Fitting a nanobody to a transporting ATPase

A protein surface that mixes oily side chains with charged ones, and helices with loops, poses a chemical problem: a binder must displace water while giving any polar group it buries a new partner. Here that surface belongs to a transporting ATPase from Gammaproteobacteria, possibly a single domain of it, and the binder is a nanobody. All structures and binding effects below come from computation rather than experiment.

Target sequence: MNLTGRTDAVQAEFEKVEIKPQAVEWILSASCGFRFQVSCDNLSGDREPDRVVFTLKVREQVLRYLVQGMPERTQILSDRLRAYYKIDSLTAVHFPVPS

Starting nanobody: QVQLQESGGGLVQPGGSLTLSCAASGYTFRRSFFGWFRQAPGKENEGVAAIDADLGLTTYADSVKGRFTISRDNAKDTVYLRMNSLKPEDTAIYYCASFRLPLGTFRLSPYWGQGTQVTVSS

Structure prediction before any mutation:
Amino acid sequence: MNLTGRTDAVQAEFEKVEIKPQAVEWILSASCGFRFQVSCDNLSGDREPDRVVFTLKVREQVLRYLVQGMPERTQILSDRLRAYYKIDSLTAVHFPVPS
Amino acid sequence: QVQLQESGGGLVQPGGSLTLSCAASGYTFRRSFFGWFRQAPGKENEGVAAIDADLGLTTYADSVKGRFTISRDNAKDTVYLRMNSLKPEDTAIYYCASFRLPLGTFRLSPYWGQGTQVTVSS
């Protein structure tokens, strides 16, 4: 019987393809003042420790985008959303970690 | 209003080390991202490293990863950039900023200092 859980190799591949899109989703959610929660739906089961660890990895990618620049379409949309929702800038309080 | 003052720049040989300091005052230090940015002659401003002053979470540009270390001292409201294995391409004016994503561009804000020059040459 095959294992039903996630292997380290499958987890690593999931993270390679999901971290950047979810960092974009978080930036855009923060640009509207909306709450964000990472998605682990491509994994077998939803394990609380894995969600917290993955959230921290996505948050690290958010910091990288903020420091080095984000994709052009993301920047344009974030600017427009923040103007509409009257959010002057994004700071650390907009990207909390789960408690 | 946040005021930031950089120090610690200078002239250094390739392979050498420097530590930059950024003293912050005024604003709430712990609720801020801080970043080091650099601008070389004829180039656009480049983000180098950032730190979350509350959690201490860090990130780095690929070009400096493994050589530079950003850190903070929350008791002194100070952010540091330790630069090892310096290369001529690290030559730039280095700026500390209370990092924000402002509307429009990723450009200078009123609480950027004058910068500190780092020159790496033989």
């Amino acid at each position: 019987m095959n294992l039903t859980g996630r292997t380290d190799a499958v987890q690593a591949e999931f993270e390679k393809v999901e971290i950047k899109p979810q960092a974009v989703e978080w930036i855009l959610s923060a640009s509207c003042g909306f709450r964000f929660q990472v998605s682990c739906d491509n994994l077998s089961g939803d394990r609380e420790p894995d969600r917290v660890v993955f959230t921290l990895k996505v948050r690290e990618q958010v910091l990288r985008y903020l420091v080095q620049g984000m994709p052009e379409r993301t920047q344009i949309l974030s600017d427009r959303l923040r103007a509409y929702y009257k959010i002057d800038s994004l700071t650390a309080v907009h990207f909390p970690v789960p408690s | 209003q946040v005021q930031l003052q950089e120090s610690g720049g200078g002239l250094v040989q390739p392979g050498g080390s420097l530590t930059l300091s950024c003293a912050a005052s005024g604003y709430t230090f712990r609720r801020s991202f801080f970043g080091w940015f650099r601008q070389a002659p004829g180039k656009e401003n480049e983000g180098v490293a950032a730190i979350d002053a509350d959690l201490g979470l860090t990130t780095y540009a690929d070009s400096v990863k493994g050589r530079f270390t950003i850190s903070r001292d929350n008791a002194k409201d100070t952010v540091y950039l330790r630069m090892n294995s310096l290369k001529p391409e690290d030559t730039a004016i280095y700026y500390c900023a209370s990092f924000r994503l402002p509307l429009g561009t990723f450009r200078l804000s009123p609480y950027w200092g004058q910068g500190t020059q780092v020159t790496v040459s033989s």

Residues are numbered sequentially along each chain, not by an antibody scheme. Every substitution is in the nanobody, whose binding loops are CDR1, CDR2 and CDR3. Each design is built on and compared with the reference, the best design so far.

1. Q: The starting nanobody cannot be placed reliably on the target, so its contacts are unknown. What follows from R31L in CDR1 and D52V in CDR2? A: The design is predicted to bind worse and is dropped. Two charged side chains become hydrophobic, but the placement is still uncertain, so no contact explains the result.

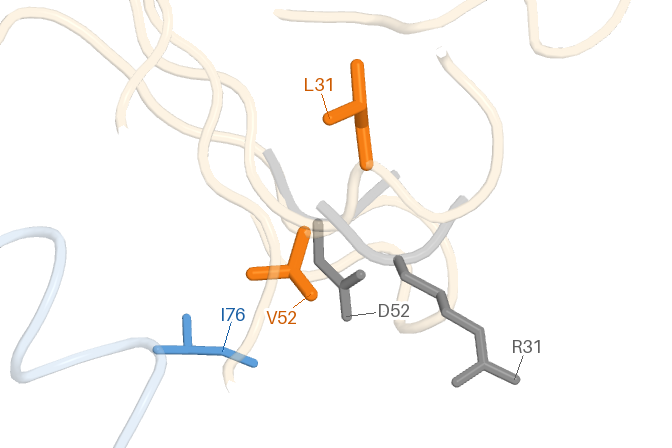
R31L and D52V near target I76, with the old binder laid onto the new pose, old side chains in gray, new ones in orange and target residues in blue. In every panel, a dashed line is a polar contact in that particular model; a bond that most other predictions lack is treated as absent in the text.

2. Q: With no known contacts at either position, how do the conservative substitutions L55M in CDR2 and L103I in CDR3 fare? A: They are predicted to impair binding, and the start remains the reference. Again there is no dependable structure to suggest why.

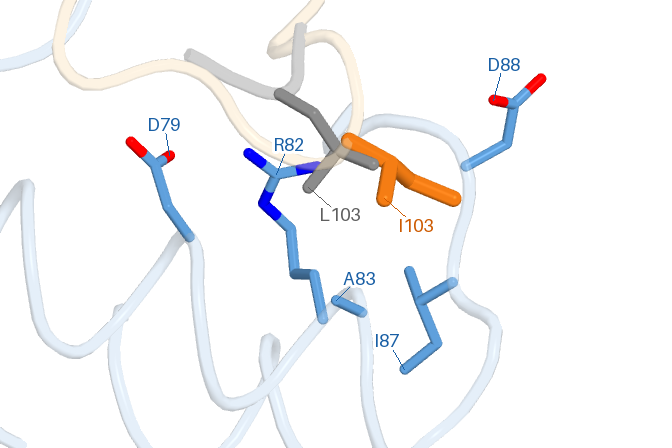
L103I with target D79, R82, A83, I87 and D88.

3. Q: F99L and L101I reshape two hydrophobic CDR3 residues, neither with an established partner. What happens? A: The design is predicted to bind far better and becomes the reference. A defined pose emerges, with binder L99 against target L66. Binder I101 nestles among target I27, L66, M70 and L90, and its backbone hydrogen-bonds to that of L90. The new shapes probably suit this oily patch, though their separate contributions are unknown.

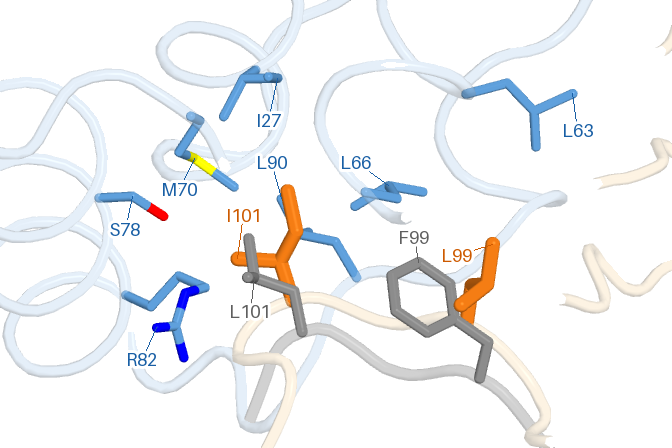
F99L and L101I with target residues including I27, L66, M70 and L90.

4. Q: In CDR3, P102 rests against target R82 and S89, while L103 grazes target L66. What does removing both side chains through P102G and L103G do? A: It is predicted to improve binding, and both glycines are carried forward. Each lightly contacts target D88 and S89, and G102 also brushes target R82. Since neither adds packing, the benefit may come from glycine's freedom to adopt backbone angles that settle the loop.

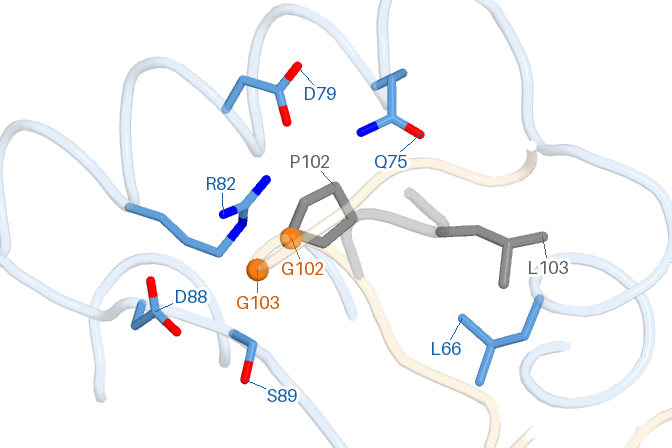
P102G and L103G with target L66, R82, D88 and S89.

5. Q: In CDR2, T58 skims target E60 and L63, while T59 lies against target L63 and R64 and hydrogen-bonds to the arginine. What is the effect of T58L with T59Q? A: Predicted binding is much worse, so the reference stands. The variant has no reliable placement. Glutamine may be too long to reproduce threonine's close packing and hydrogen bond, although T58L could also be responsible.

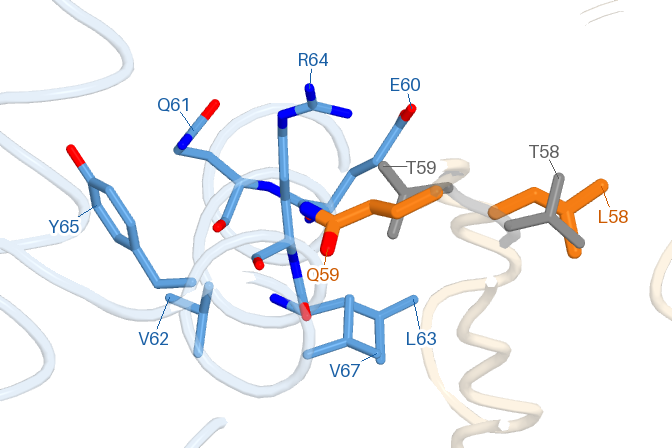
T58L and T59Q laid onto the reference pose, near target E60, L63 and R64.

6. Q: G35 in CDR1 just reaches target V67, and G103 in CDR3 lightly meets target D88 and S89. What if G35N and G103S give them small polar side chains? A: The pair is predicted to impair binding severely and is discarded. The pose becomes uncertain. Asparagine may crowd the nonpolar valine, or serine may restrict a turn that glycine allows.

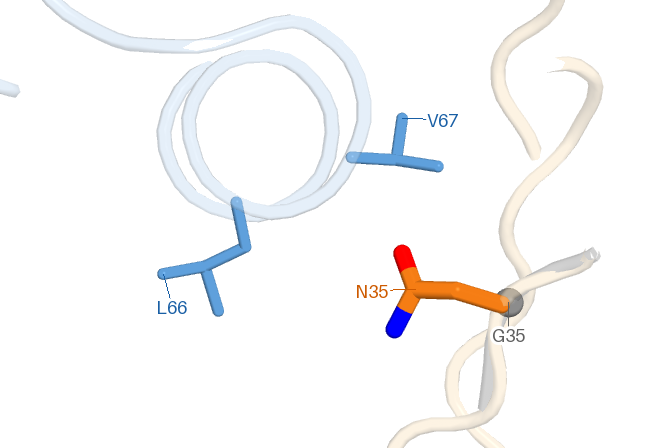
G35N laid onto the reference pose, beside target L66 and V67.

7. Q: L55 in CDR2 leans on target R59, while R100 in CDR3 has only glancing contact with target L66, S89, L90 and T91. How do L55G and R100M compare? A: This design is predicted to bind worse, leaving the reference unchanged. M100 keeps the same faint contacts, but G55 has no lasting contact. Losing leucine's cover over the arginine is a plausible cost, even though binder F33 gains packing against target F95.

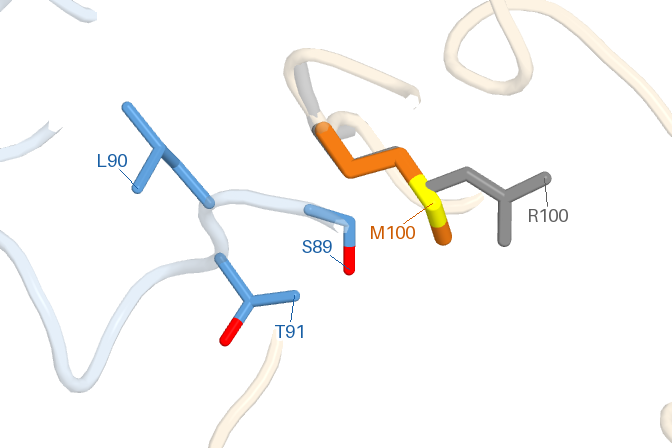
R100M with target S89, L90 and T91.

8. Q: F33 in CDR1 sits against target R59, L63, L66 and A92, and L55 in CDR2 shares that arginine. What comes of F33Y and L55I? A: They are predicted to impair binding greatly, and neither is kept. No trustworthy pose remains. Tyrosine's hydroxyl may be costly to bury in largely nonpolar surroundings, and isoleucine's earlier branch may fit poorly against target R59.

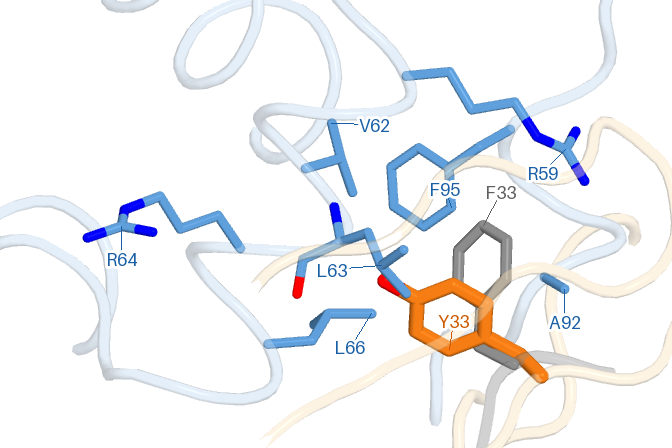
F33Y laid onto the reference pose, among target R59, L63, L66 and A92.

9. Q: G35E adds an acid where CDR1 grazes target V67, and T59L replaces the CDR2 threonine that contacts target L63 and hydrogen-bonds to target R64. What is the result? A: The design is predicted to bind far worse and is set aside. It cannot be placed with confidence. Leucine has no hydroxyl to offer the arginine, and glutamate would bring bulk and charge next to a valine, so either could be at fault.

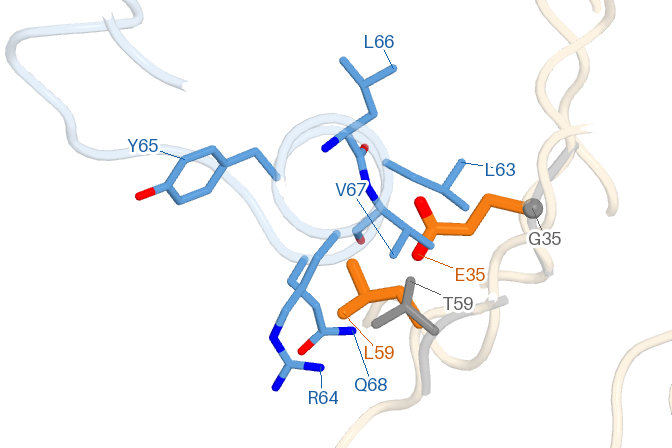
G35E and T59L laid onto the reference pose, near target L63, R64 and V67.

10. Q: I101 in CDR3 occupies the patch formed by target I27, L66, M70 and L90. What happens when I101Y accompanies G35E, next to target V67? A: Predicted binding falls sharply, and the reference holds. The binding geometry is unresolved. Every design with a side chain at position 35 has fared badly, suggesting limited room there, but the larger ring at 101 may also contribute.

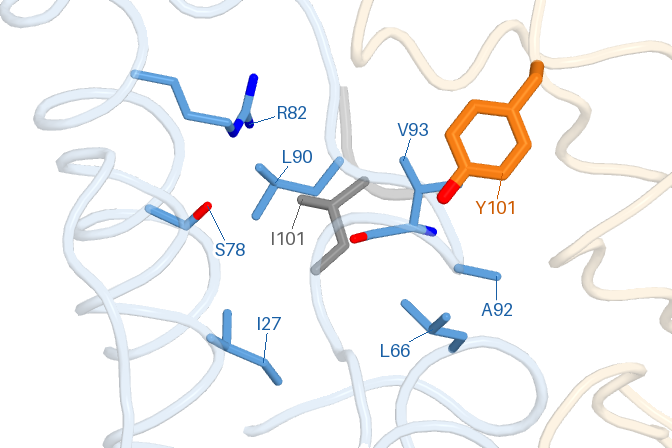
I101Y laid onto the reference pose, with target I27, L66 and L90.

11. Q: In CDR2, D52 forms a salt bridge with target R59, and L55 lies along the same side chain. What do D52I and L55R do? A: They are predicted to impair binding heavily and are dropped. The nanobody loses its defined pose. A likely reason is electrostatic, since target R59 would lose a negative partner and gain a positive neighbour.

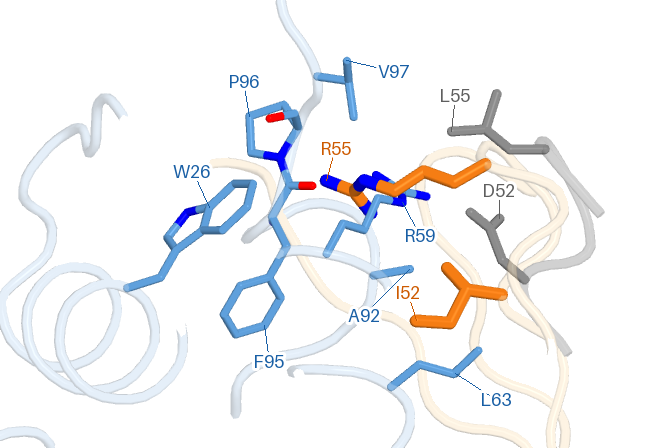
D52I and L55R laid onto the reference pose, with target R59, L63, F95 and V97.

12. Q: D52E lengthens the CDR2 acid paired with target R59, and G103A adds a methyl group where CDR3 brushes target D88 and S89. How does the design fare? A: It is predicted to bind much worse, so the reference stays. E52 retains the salt bridge, but binder L55 loses its packing against target R59, and A103 makes no consistent contact. The longer acid may displace CDR2, or alanine may distort CDR3. Keeping a salt bridge does not guarantee keeping the fit around it.

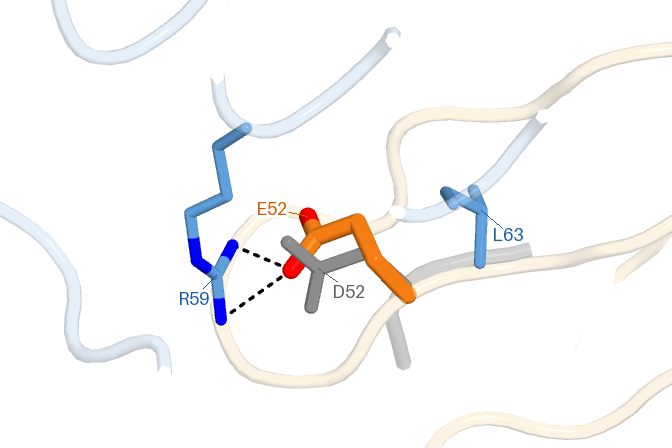
D52E with target R59 and L63.

13. Q: L55 in CDR2 covers target R59, and I101 in CDR3 contacts target I27, L66, M70 and L90. What if both become glutamine, through L55Q and I101Q? A: Binding is predicted to be far worse, and neither substitution survives. There is no dependable pose. Polar amides probably make poor replacements for hydrocarbon packing, especially on the oily patch.

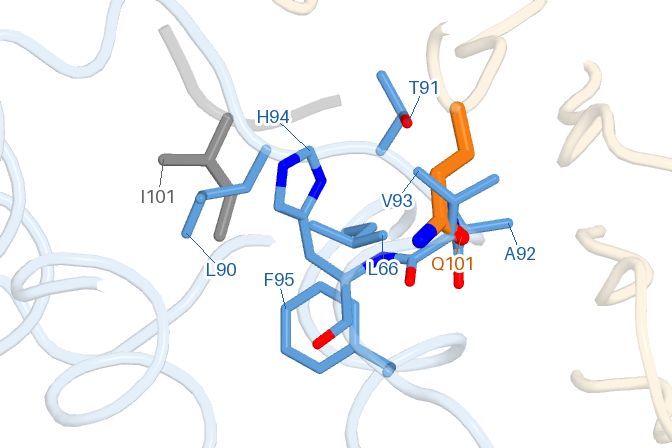
I101Q laid onto the reference pose, with target L66, L90, T91 and A92.

14. Q: I101L and G102P restore two starting CDR3 residues, one on that oily patch and the other lightly touching target R82, D88 and S89. What follows? A: The design is predicted to bind worse and is not adopted. L101 keeps target L66, M70 and L90, including the backbone hydrogen bond, but misses target I27, while P102 presses on target R82 and S89. Binder L55 and L57 both lose their packing with target R59, L55 shifting to target V97. Leucine can therefore support a pose, but the pair seems to alter how the whole nanobody sits.

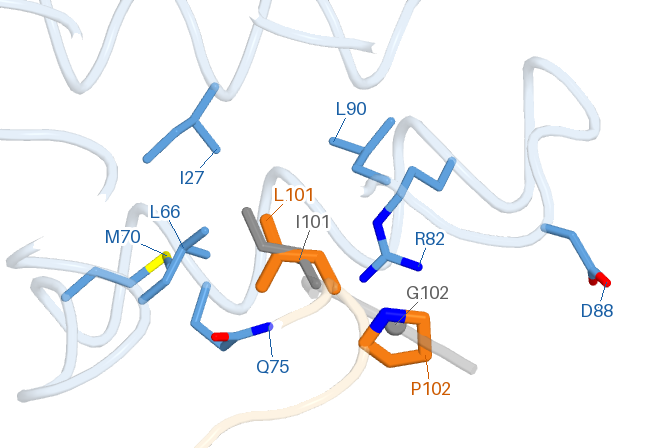
I101L and G102P with target I27, L66, M70, R82 and L90.

15. Q: In CDR2, I51 has marginal contact with target L63, and D52 pairs with target R59. What is the effect of I51V and D52L? A: A large loss of binding is predicted, and the reference is retained. The placement becomes unreliable. Leucine resembles aspartate in shape but cannot form a salt bridge, which is the likelier cause, though I51V is not tested alone.

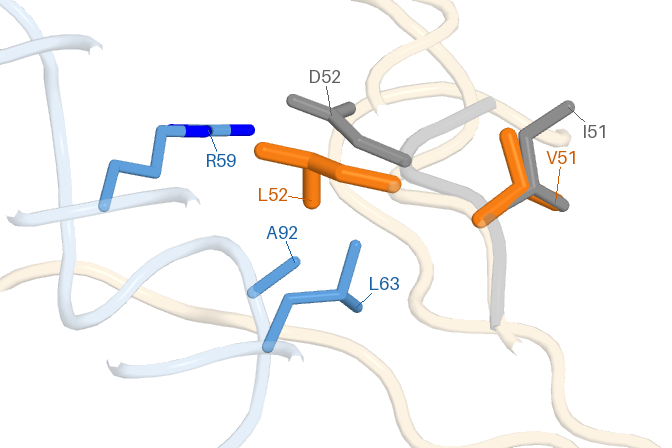
I51V and D52L laid onto the reference pose, near target R59, L63 and A92.

16. Q: In CDR1, R31 rests on target V93, and S32 skims target A92. What happens when R31D reverses a charge and S32Y adds a ring? A: The design is predicted to bind better and becomes the reference. D31 still meets target V93 and gains a backbone-to-backbone hydrogen bond with target A92, while Y32 packs against target T91. Together they probably seat CDR1 more closely along this stretch, although the contacts show no specific role for the negative charge.

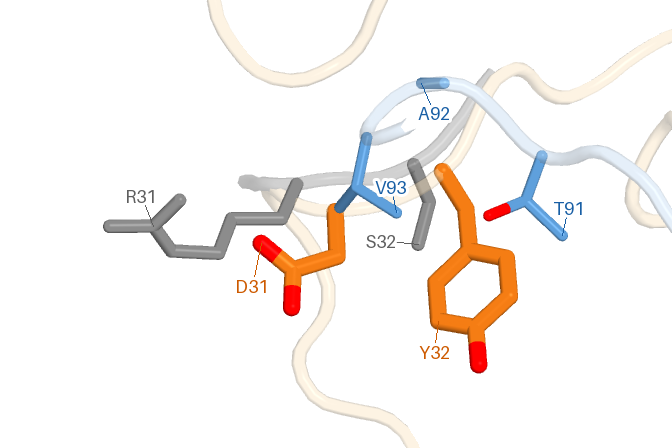
R31D and S32Y with target T91, A92 and V93.

17. Q: D52T replaces the CDR2 partner of target R59, and I101W enlarges the CDR3 residue lying on target I27, L66, M70 and L90. How does the pair compare? A: It is predicted to impair binding strongly and is discarded. No clear pose is found. Threonine lacks the charge for the salt bridge, and tryptophan may be too broad for the space that isoleucine fills.

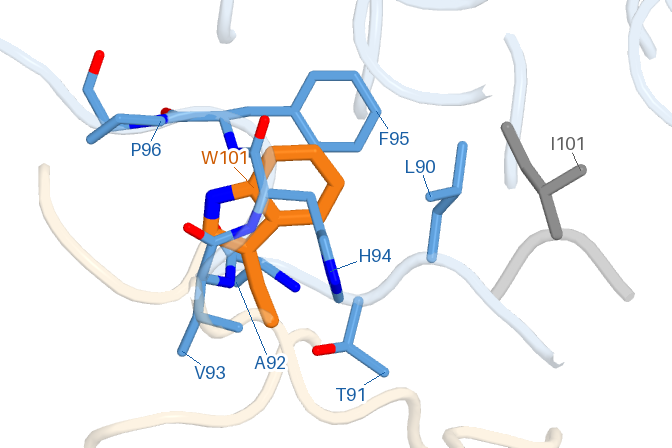
I101W laid onto the reference pose, with target L90, A92, V93 and F95.

18. Q: In the reference's CDR3, I101 holds the same oily patch, and G103 now makes a backbone hydrogen bond with target D88. What do I101Y and G103H bring? A: The design is predicted to bind far worse, and the reference stands. Y101 loses target I27, keeps its other contacts and reaches target Q75, S78 and R82, with hydrogen bonds to target D79 and the Q75 backbone. H103 loses the bond to target D88 and only grazes target D79 and R82. Elsewhere, binder R100 gains a salt bridge with target D88 and binder F106 meets target L66, while binder L57 and L99 lose their packing with target E60 and L66, respectively. The many new contacts do not explain the decline, but they may come at the expense of a better-fitting arrangement.

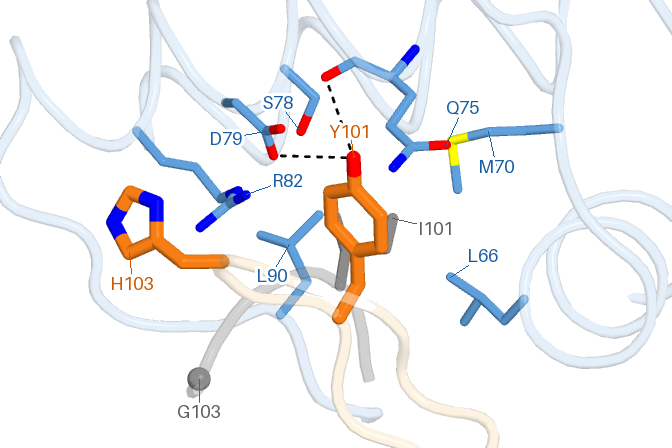
I101Y and G103H with target L66, M70, Q75, S78, D79, R82 and L90.

The best overall is design 16, which carries R31D, S32Y, F99L, L101I, P102G and L103G. It is predicted to bind far better than the start, with a confidently modelled interface.

Final nanobody: QVQLQESGGGLVQPGGSLTLSCAASGYTFRDYFFGWFRQAPGKENEGVAAIDADLGLTTYADSVKGRFTISRDNAKDTVYLRMNSLKPEDTAIYYCASLRIGGGTFRLSPYWGQGTQVTVSS

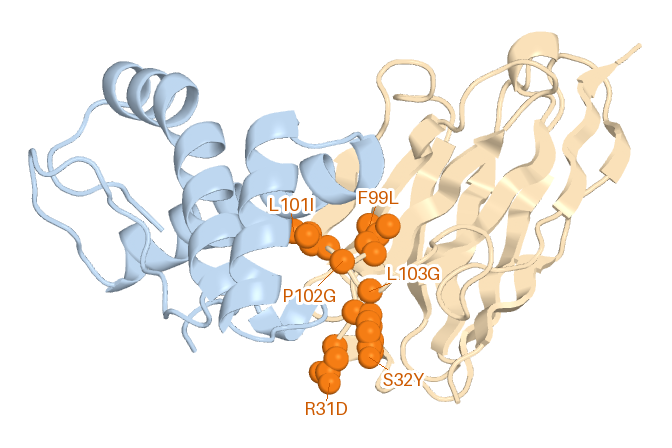
The whole final complex, with the target in pale blue, the binder in pale orange and side chains that differ from the start as orange spheres.

Against this target, the predictions favor moderately sized aliphatic side chains in CDR3: leucine at 99 against target L66, and isoleucine at 101 among target I27, L66, M70 and L90. Glycines at 102 and 103 are favored beside them. Binder F33, A50 and framework F37 extend the nonpolar cover across target L63, L66 and V67. Backbone hydrogen bonds join binder D31, I101 and G103 to target A92, L90 and D88, respectively, while binder Y32 and R100 lie against target T91.

In CDR2, the predictions favor a short acid at 52 to pair with target R59, leucines at 55 and 57 to flank that arginine, and threonine at 59 to pack against and hydrogen-bond with target R64. They argue against removing or lengthening the acid at 52, putting aromatic or polar side chains at 101, adding side chains at 35 or 103, and disturbing binder F33, L55 or T59. Because the substitutions come in pairs, each preference at a single position remains an inference.